The target was a glutaredoxin domain-containing protein from unclassified Gammaproteobacteria.

Target sequence: MSLKRKLKRVKKVTKKQNSSLIYTVYSKKNCSFCDRAITLLEDLNHQVIVKKIDEDIAHFTEMREKAPAMRTMPVIFENNDLIGGYSDLINSLEHE

Starting nanobody, numbered sequentially along the chain: QVQLVESGGGLVQAGGSLRLSCAASRSISGADLLGWYRQAPGKQRELVADILSSGSTAYADSVKGRFTIARDNAKNTAYLQMNSLKPEDTAVYYCNAVVLGRRRYSLWGQGTQVTVSS

Predicted structure:
């Protein structure tokens, strides 16, 4: 039981990281809803890619190119589709 | 029908405190998110704070350090402790409960007025 439980836990984590849906969260330091969005998505076992725009100019440039109308943080994508900010993520998850 | 009922709003002087409560009219077991939104006249509704079923909390920058959200898991009740209130906090406060997964839905209360006088 315990050995099988450990193996299931390892396989479960690997399997969840390879799900078909990938979320990209553009984030920055001192952003409460950035951190919340990441936590919520991980708790739902979604694959999350975090791009820190305050640590890497390439991430900031990418975000500006892909979502030029966004004026708030975080900026969240589901695969290649712009979701919006954290409140938009909640609304998207409510309608799935 | 399940409904959310907010209470604890009112008029308070700047620097004062209020505690808002949000209770379901009956059990809505397993709400993934309980949260508070607010809307001031002429402004868009904004998320103030939320709490996950795990107990993890998040706050808007404008209220961080002043407001505390809590959840009573046995009662599916959320609380918002509001300290050091400012006139800018004046709004109708709405409670929201969200169920995610296969039976997705959200519930909204009718709101409770908070007025902070200078």
């Amino acid at each position: 039981m315990s050995l099988k439980r450990k193996l299931k836990r390892v396989k479960k984590v690997t399997k969840k990281q390879n799900s078909s849906l990938i979320y990209t969260v553009y984030s920055k330091k001192n952003c409460s809803f950035c951190d919340r969005a990441i936590t919520l998505l991980e708790d739902l076992n979604h694959q999350v890619i975090v791009k820190k725009i305050d640590e890497d100019i390439a991430h900031f440039t990418e975000m500006r190119e892909k979502a030029p109308a966004m004026r708030t943080m975080p900026v969240i994508f589901e695969n290649n589709d712009l979701i919006g900010g954290y409140s938009d993520l909640i609304n998207s998850l409510e309608h799935e | 029908q399940v409904q959310l009922v907010e209470s604890g709003g009112g008029l308070v002087q700047a620097g004062g405190s209020l505690r808002l409560s949000c209770a379901a009219s009956r059990s809505i077991s397993g709400a993934d998110l309980l949260g508070w939104y607010r809307q001031a006249p002429g402004k868009q509704r904004e998320l103030v704070a939320d709490i996950l079923s795990s107990g993890s909390t998040a706050y808007a920058d404008s209220v961080k350090g002043r407001f505390t959200i809590a959840r009573d898991n046995a009662k599916n009740t959320a609380y918002l402790q509001m300290n050091s209130l400012k006139p800018e906090d004046t709004a109708v406060y709405y409670c929201n409960a969200v169920v995610l997964g296969r039976r997705r839905y959200s519930l909204w209360g009718q709101g409770t007025q908070v007025t902070v006088s200078s």

Binding was never measured; all structures and outcomes described here were computed.

Step 1 introduced p.Asp50Glu in CDR2, where the aspartate formed a salt bridge with target Arg36 and hydrogen-bonded to and packed against target Tyr86. Predicted binding fell sharply, and the starting design remained the incumbent. No reliable pose emerged. As the charge was preserved, the extra methylene probably displaced the carboxylate from its partners.

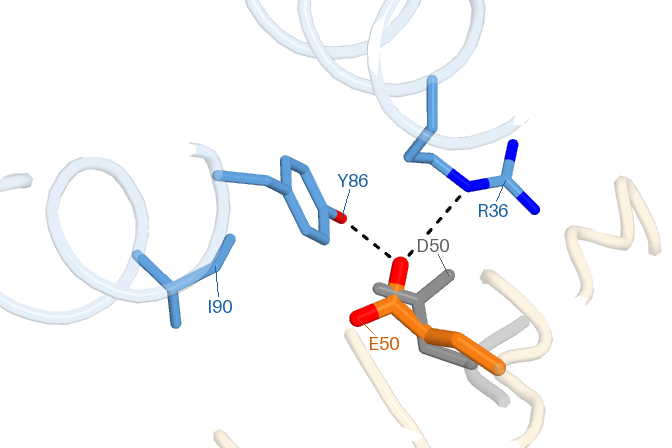
Substitution p.Asp50Glu with target Arg36, Tyr86 and Ile90 (old side chain gray, new orange, target residues blue). In every panel, a dashed line is a polar contact in that particular model; a bond that most other predictions lack is treated as absent in the text.

Step 2, p.Leu100Thr, replaced a CDR3 leucine resting on target Leu44, Leu93 and Glu94. In silico, affinity dropped far below the incumbent's. The complex could not be modelled confidently; threonine was probably too short and polar for this largely hydrophobic patch.

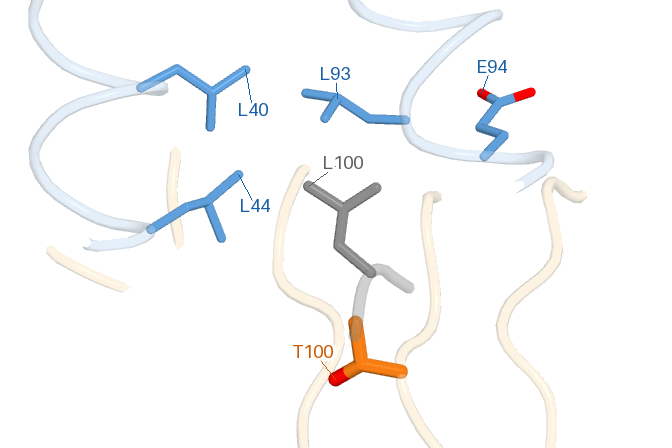
Substitution p.Leu100Thr, overlaid on the earlier pose, with target Leu40, Leu44, Leu93 and Glu94.

In step 3, p.Arg104Asn changed a CDR3 arginine that hydrogen-bonded to the target's Leu93 backbone, packed against Glu94 and Glu96, and formed a salt bridge with Glu96. The variant was predicted to bind more weakly and was set aside. Asparagine kept the Leu93 and Glu94 contacts but lost Glu96, suggesting that arginine's charge and reach mattered.

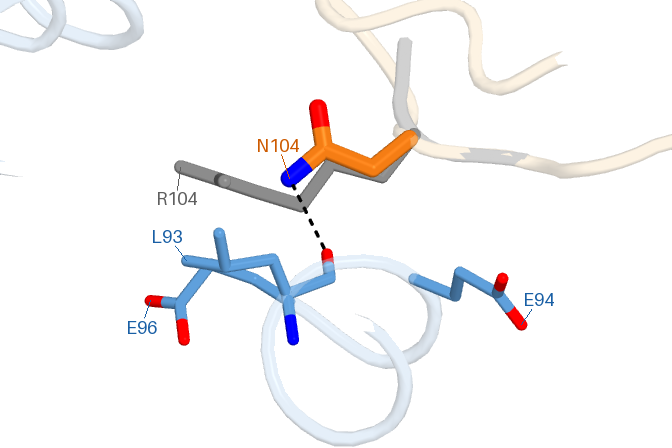
Substitution p.Arg104Asn, the old binder overlaid on the new pose, with target Leu93, Glu94 and Glu96.

Step 4, p.Leu100Glu, returned to the binder leucine lying against target Leu44, Leu93 and Glu94. Modelled binding was greatly reduced, and leucine stayed. No dependable pose was found, plausibly because a carboxylate suited neither the target's leucines nor its acidic Glu94.

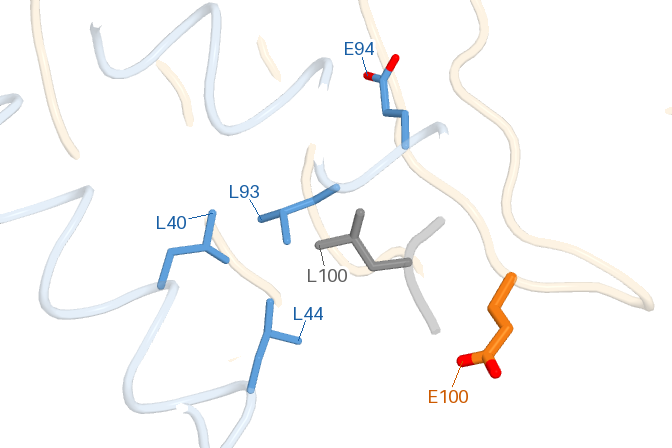
Substitution p.Leu100Glu, overlaid on the earlier pose, with target Leu40, Leu44, Leu93 and Glu94.

Step 5, p.Arg104Leu, removed the arginine engaging target Leu93, Glu94 and Glu96. Computed affinity declined steeply relative to the incumbent, and the binder's placement became uncertain. Leucine could supply neither a salt bridge nor a side-chain hydrogen bond, which may explain why it fared worse than asparagine.

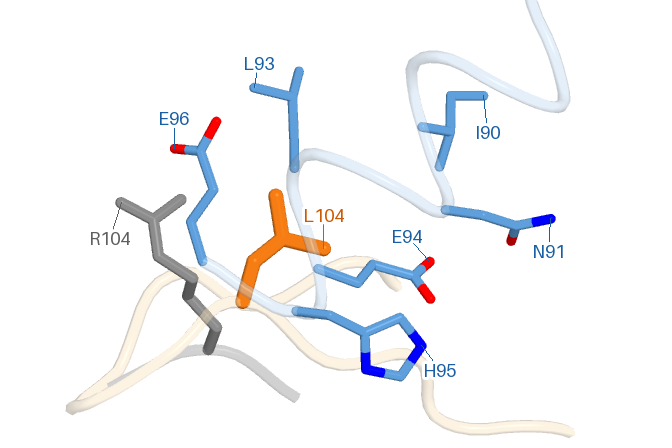
Substitution p.Arg104Leu, overlaid on the earlier pose, with target residues including Leu93, Glu94 and Glu96.

Step 6 made p.Leu33Asn in CDR1, where the leucine packed against target Ile90. The variant was expected to bind much more weakly and was discarded. It had no convincing pose; a polar amide was presumably a poor partner for isoleucine.

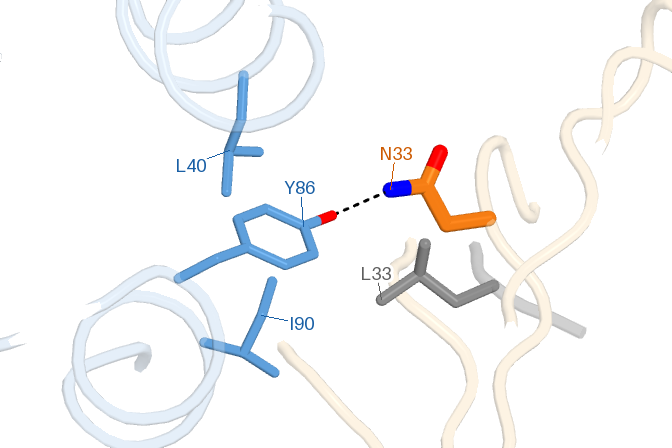
Substitution p.Leu33Asn with target Leu40, Tyr86 and Ile90.

Step 7, p.Leu52Lys, altered a CDR2 leucine lying against target Arg36. Predicted binding was much poorer, leaving the incumbent in place. No trustworthy complex resulted, perhaps because lysine brought a positive charge next to the target's arginine.

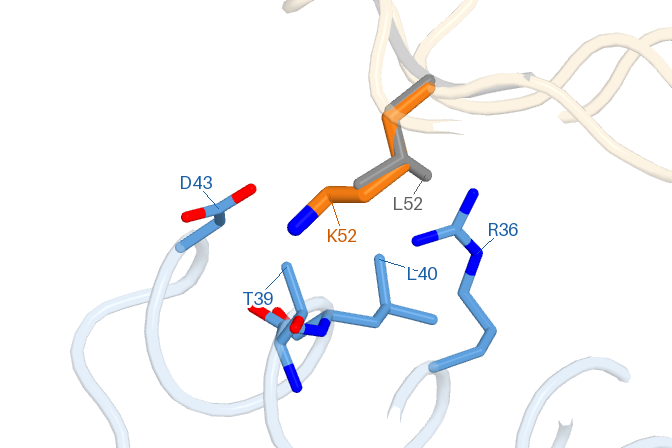
Substitution p.Leu52Lys, overlaid on the earlier pose, with target Arg36, Thr39, Leu40 and Asp43.

In step 8, p.Tyr59Ala replaced a CDR2 tyrosine that had a backbone hydrogen bond to target Ser32. In silico, affinity improved, and the variant became the incumbent. Alanine only grazed target Ser32 and Phe33, and binder Arg104 lost its hydrogen bond to the target's Leu93 backbone. The ring was evidently dispensable, but the contacts did not explain the gain.

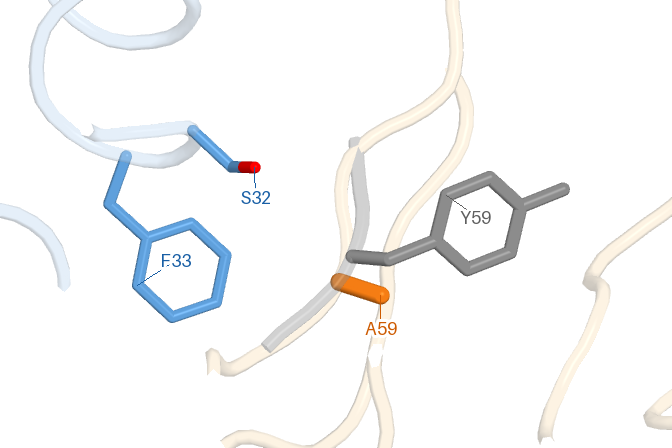
Substitution p.Tyr59Ala with target Ser32 and Phe33.

Step 9 applied p.Arg104Tyr to the new incumbent, whose arginine packed against target Glu96 and formed a salt bridge with it. The variant was predicted to bind far more weakly and was dropped. Tyrosine lay on target Leu93 and Glu94 instead. Binder Val98 and Leu100 lost contact with Glu94, while binder Ala58 and Leu100 gained target Ser32 and Leu40, respectively. The added packing apparently could not make up for the lost charge pair and Glu94 contacts.

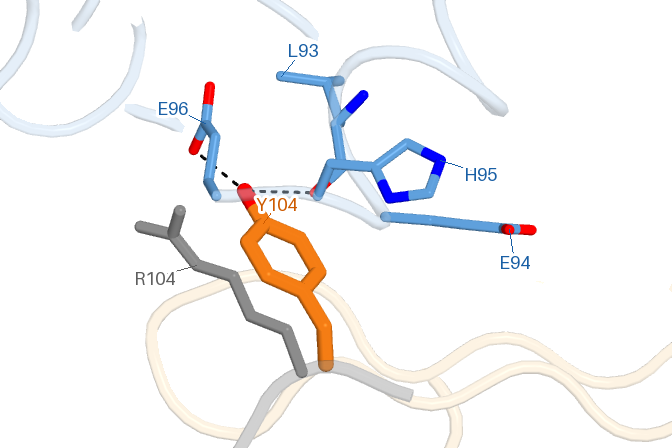
Substitution p.Arg104Tyr with target Leu93, Glu94, His95 and Glu96.

Step 10, p.Leu33Ile, exchanged the CDR1 leucine touching target Ile90 for its isomer. Modelled binding improved, and the substitution was carried forward. Isoleucine reached target Leu40 as well as Ile90, although binder Leu100 no longer packed against Glu94. The β-branched side chain probably fitted this nonpolar surface better while keeping the hydrophobicity that asparagine lacked.

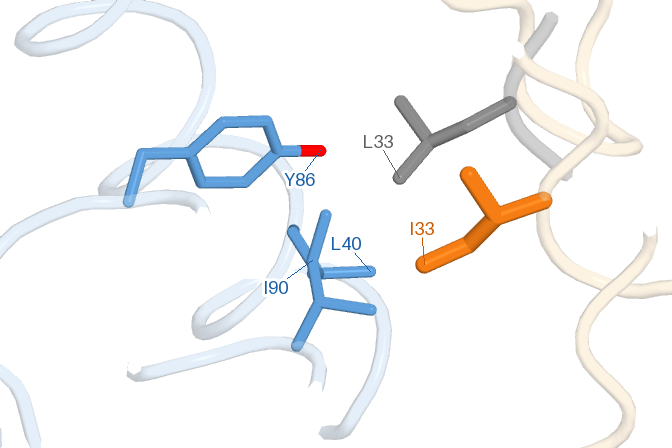
Substitution p.Leu33Ile with target Leu40, Tyr86 and Ile90.

Step 11, p.Leu52Met, changed the CDR2 leucine, which by then rested on target Arg36 and Leu40. Computed affinity was on par with the incumbent's, and leucine was retained. Methionine kept both contacts and extended to target Thr39 and Asp43. The site seemed to accept another uncharged, hydrophobic side chain without rewarding the extra reach.

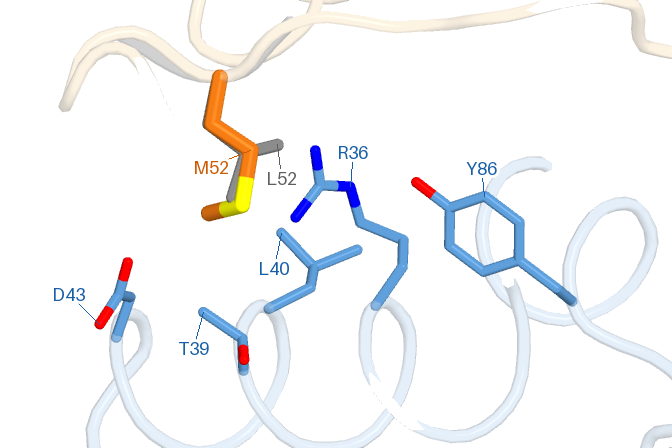
Substitution p.Leu52Met with target Arg36, Thr39, Leu40, Asp43 and Tyr86.

Step 12 introduced p.Asp32Ser at a CDR1 position with no persistent target contact. The variant was predicted to bind more strongly and became the incumbent. The serine made no lasting contact either, so direct interactions did not account for the gain; an effect on loop shape or overall charge was possible.

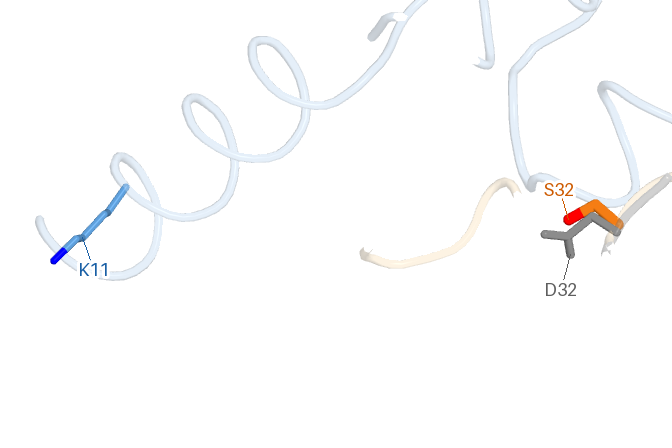
Substitution p.Asp32Ser with target Lys11.

In step 13, p.Asp50Ile replaced the binder aspartate bonded to target Arg36 and Tyr86. Predicted binding dropped markedly, and aspartate stayed. No reliable pose was obtained. Isoleucine could form neither polar bond, and together with the glutamate result this suggested a need for both the carboxylate and its short reach.

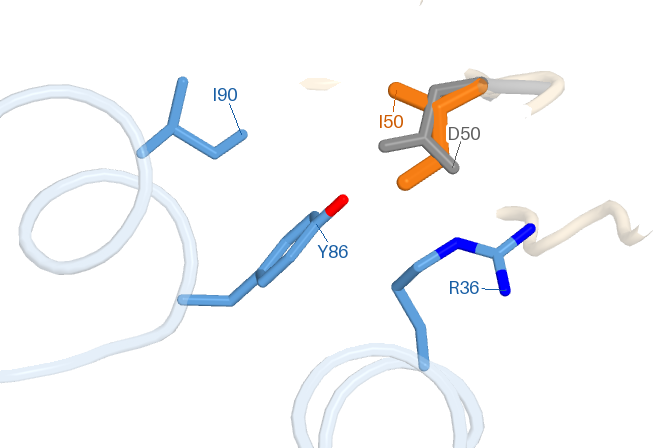
Substitution p.Asp50Ile, overlaid on the earlier pose, with target Arg36, Tyr86 and Ile90.

Step 14, p.Ser106Thr, modified a CDR3 serine with both a backbone and a side-chain hydrogen bond to target Glu94. In silico, affinity declined relative to the incumbent, which was kept. Threonine preserved the side-chain bond but lost the backbone one, possibly because its added methyl group shifted the local geometry.

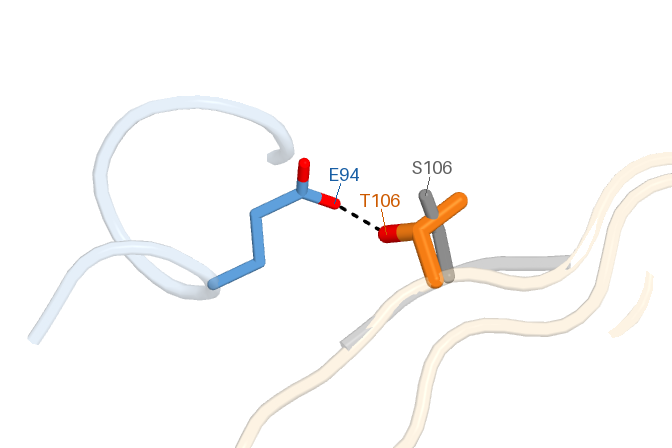
Substitution p.Ser106Thr with target Glu94.

Step 15 made p.Thr57Val in CDR2, where the threonine had a backbone hydrogen bond to target Arg36. The variant was expected to bind about as strongly as before and was not adopted. Valine only brushed Arg36, suggesting that neither the hydroxyl nor that bond was decisive.

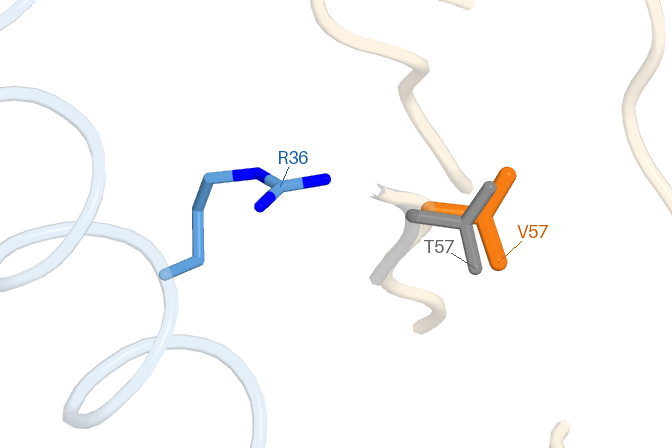
Substitution p.Thr57Val with target Arg36.

Step 16, p.Leu52Arg, revisited the binder leucine packed against target Arg36 and Leu40. Modelled binding was severely reduced, and leucine again stayed. As with lysine, the pose was uncertain. Since the long but neutral methionine had been tolerated, positive charge beside Arg36 was a likelier cause than length alone.

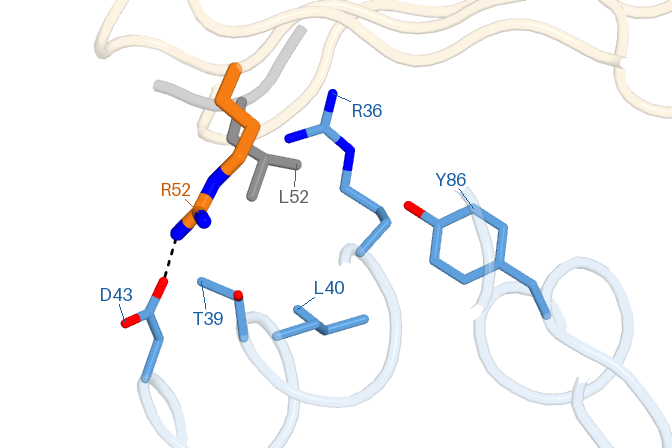
Substitution p.Leu52Arg with target Arg36, Thr39, Leu40, Asp43 and Tyr86.

Step 17, p.Tyr105Met, replaced a CDR3 tyrosine in marginal contact with target Glu94. Computed affinity fell below the incumbent's, and the substitution was rejected. Methionine had no consistent target contact. Binder Val98 and Ser106 gained packing against Glu94, as did binder Arg104 against Glu96, but Ser106 lost its backbone hydrogen bond to Glu94. The tyrosine may have helped hold the loop in position for that bond.

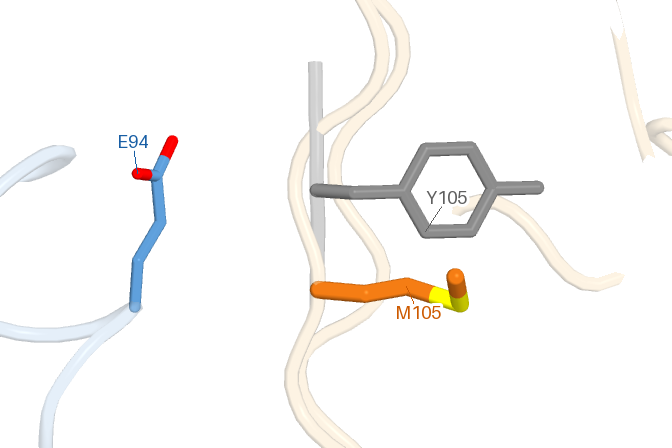
Substitution p.Tyr105Met with target Glu94.

The best design overall was p.Asp32Ser/p.Leu33Ile/p.Tyr59Ala, which had a confidently modelled interface and was predicted to bind far better than the starting nanobody.

Final sequence: QVQLVESGGGLVQAGGSLRLSCAASRSISGASILGWYRQAPGKQRELVADILSSGSTAAADSVKGRFTIARDNAKNTAYLQMNSLKPEDTAVYYCNAVVLGRRRYSLWGQGTQVTVSS

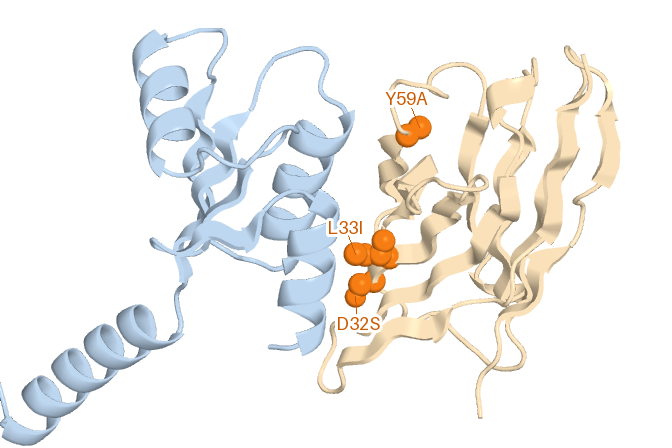
The final complex, with the target pale blue, the binder pale orange and side chains differing from the start as orange spheres.

The predictions favored a binder with charged anchors on either side of a hydrophobic patch. At one anchor, the short carboxylate of binder Asp50 engaged target Arg36 and Tyr86, with binder Ser56 and Thr57 also hydrogen-bonding to Arg36. At the other, the long, cationic binder Arg104 paired with target Glu96 and bonded to the Leu93 backbone, while the small binder Ser106 held target Glu94. The patch called for nonpolar side chains: isoleucine at binder position 33 against target Leu40 and Ile90, leucine or methionine at 52 against Arg36 and Leu40, and leucine at 100 against Leu93. Binder Leu47, Ala58 and Ala60 covered target Phe33, and binder Val98 met target Ile90, but these positions were not varied.

At the binder's periphery, the predictions preferred serine at 32, alanine at 59 and tyrosine at 105, for less clear reasons. They disfavored lengthening or neutralizing Asp50, removing the charge at 104, placing a cation at 52, putting polar residues at 33 or 100, and branching the side chain at 106.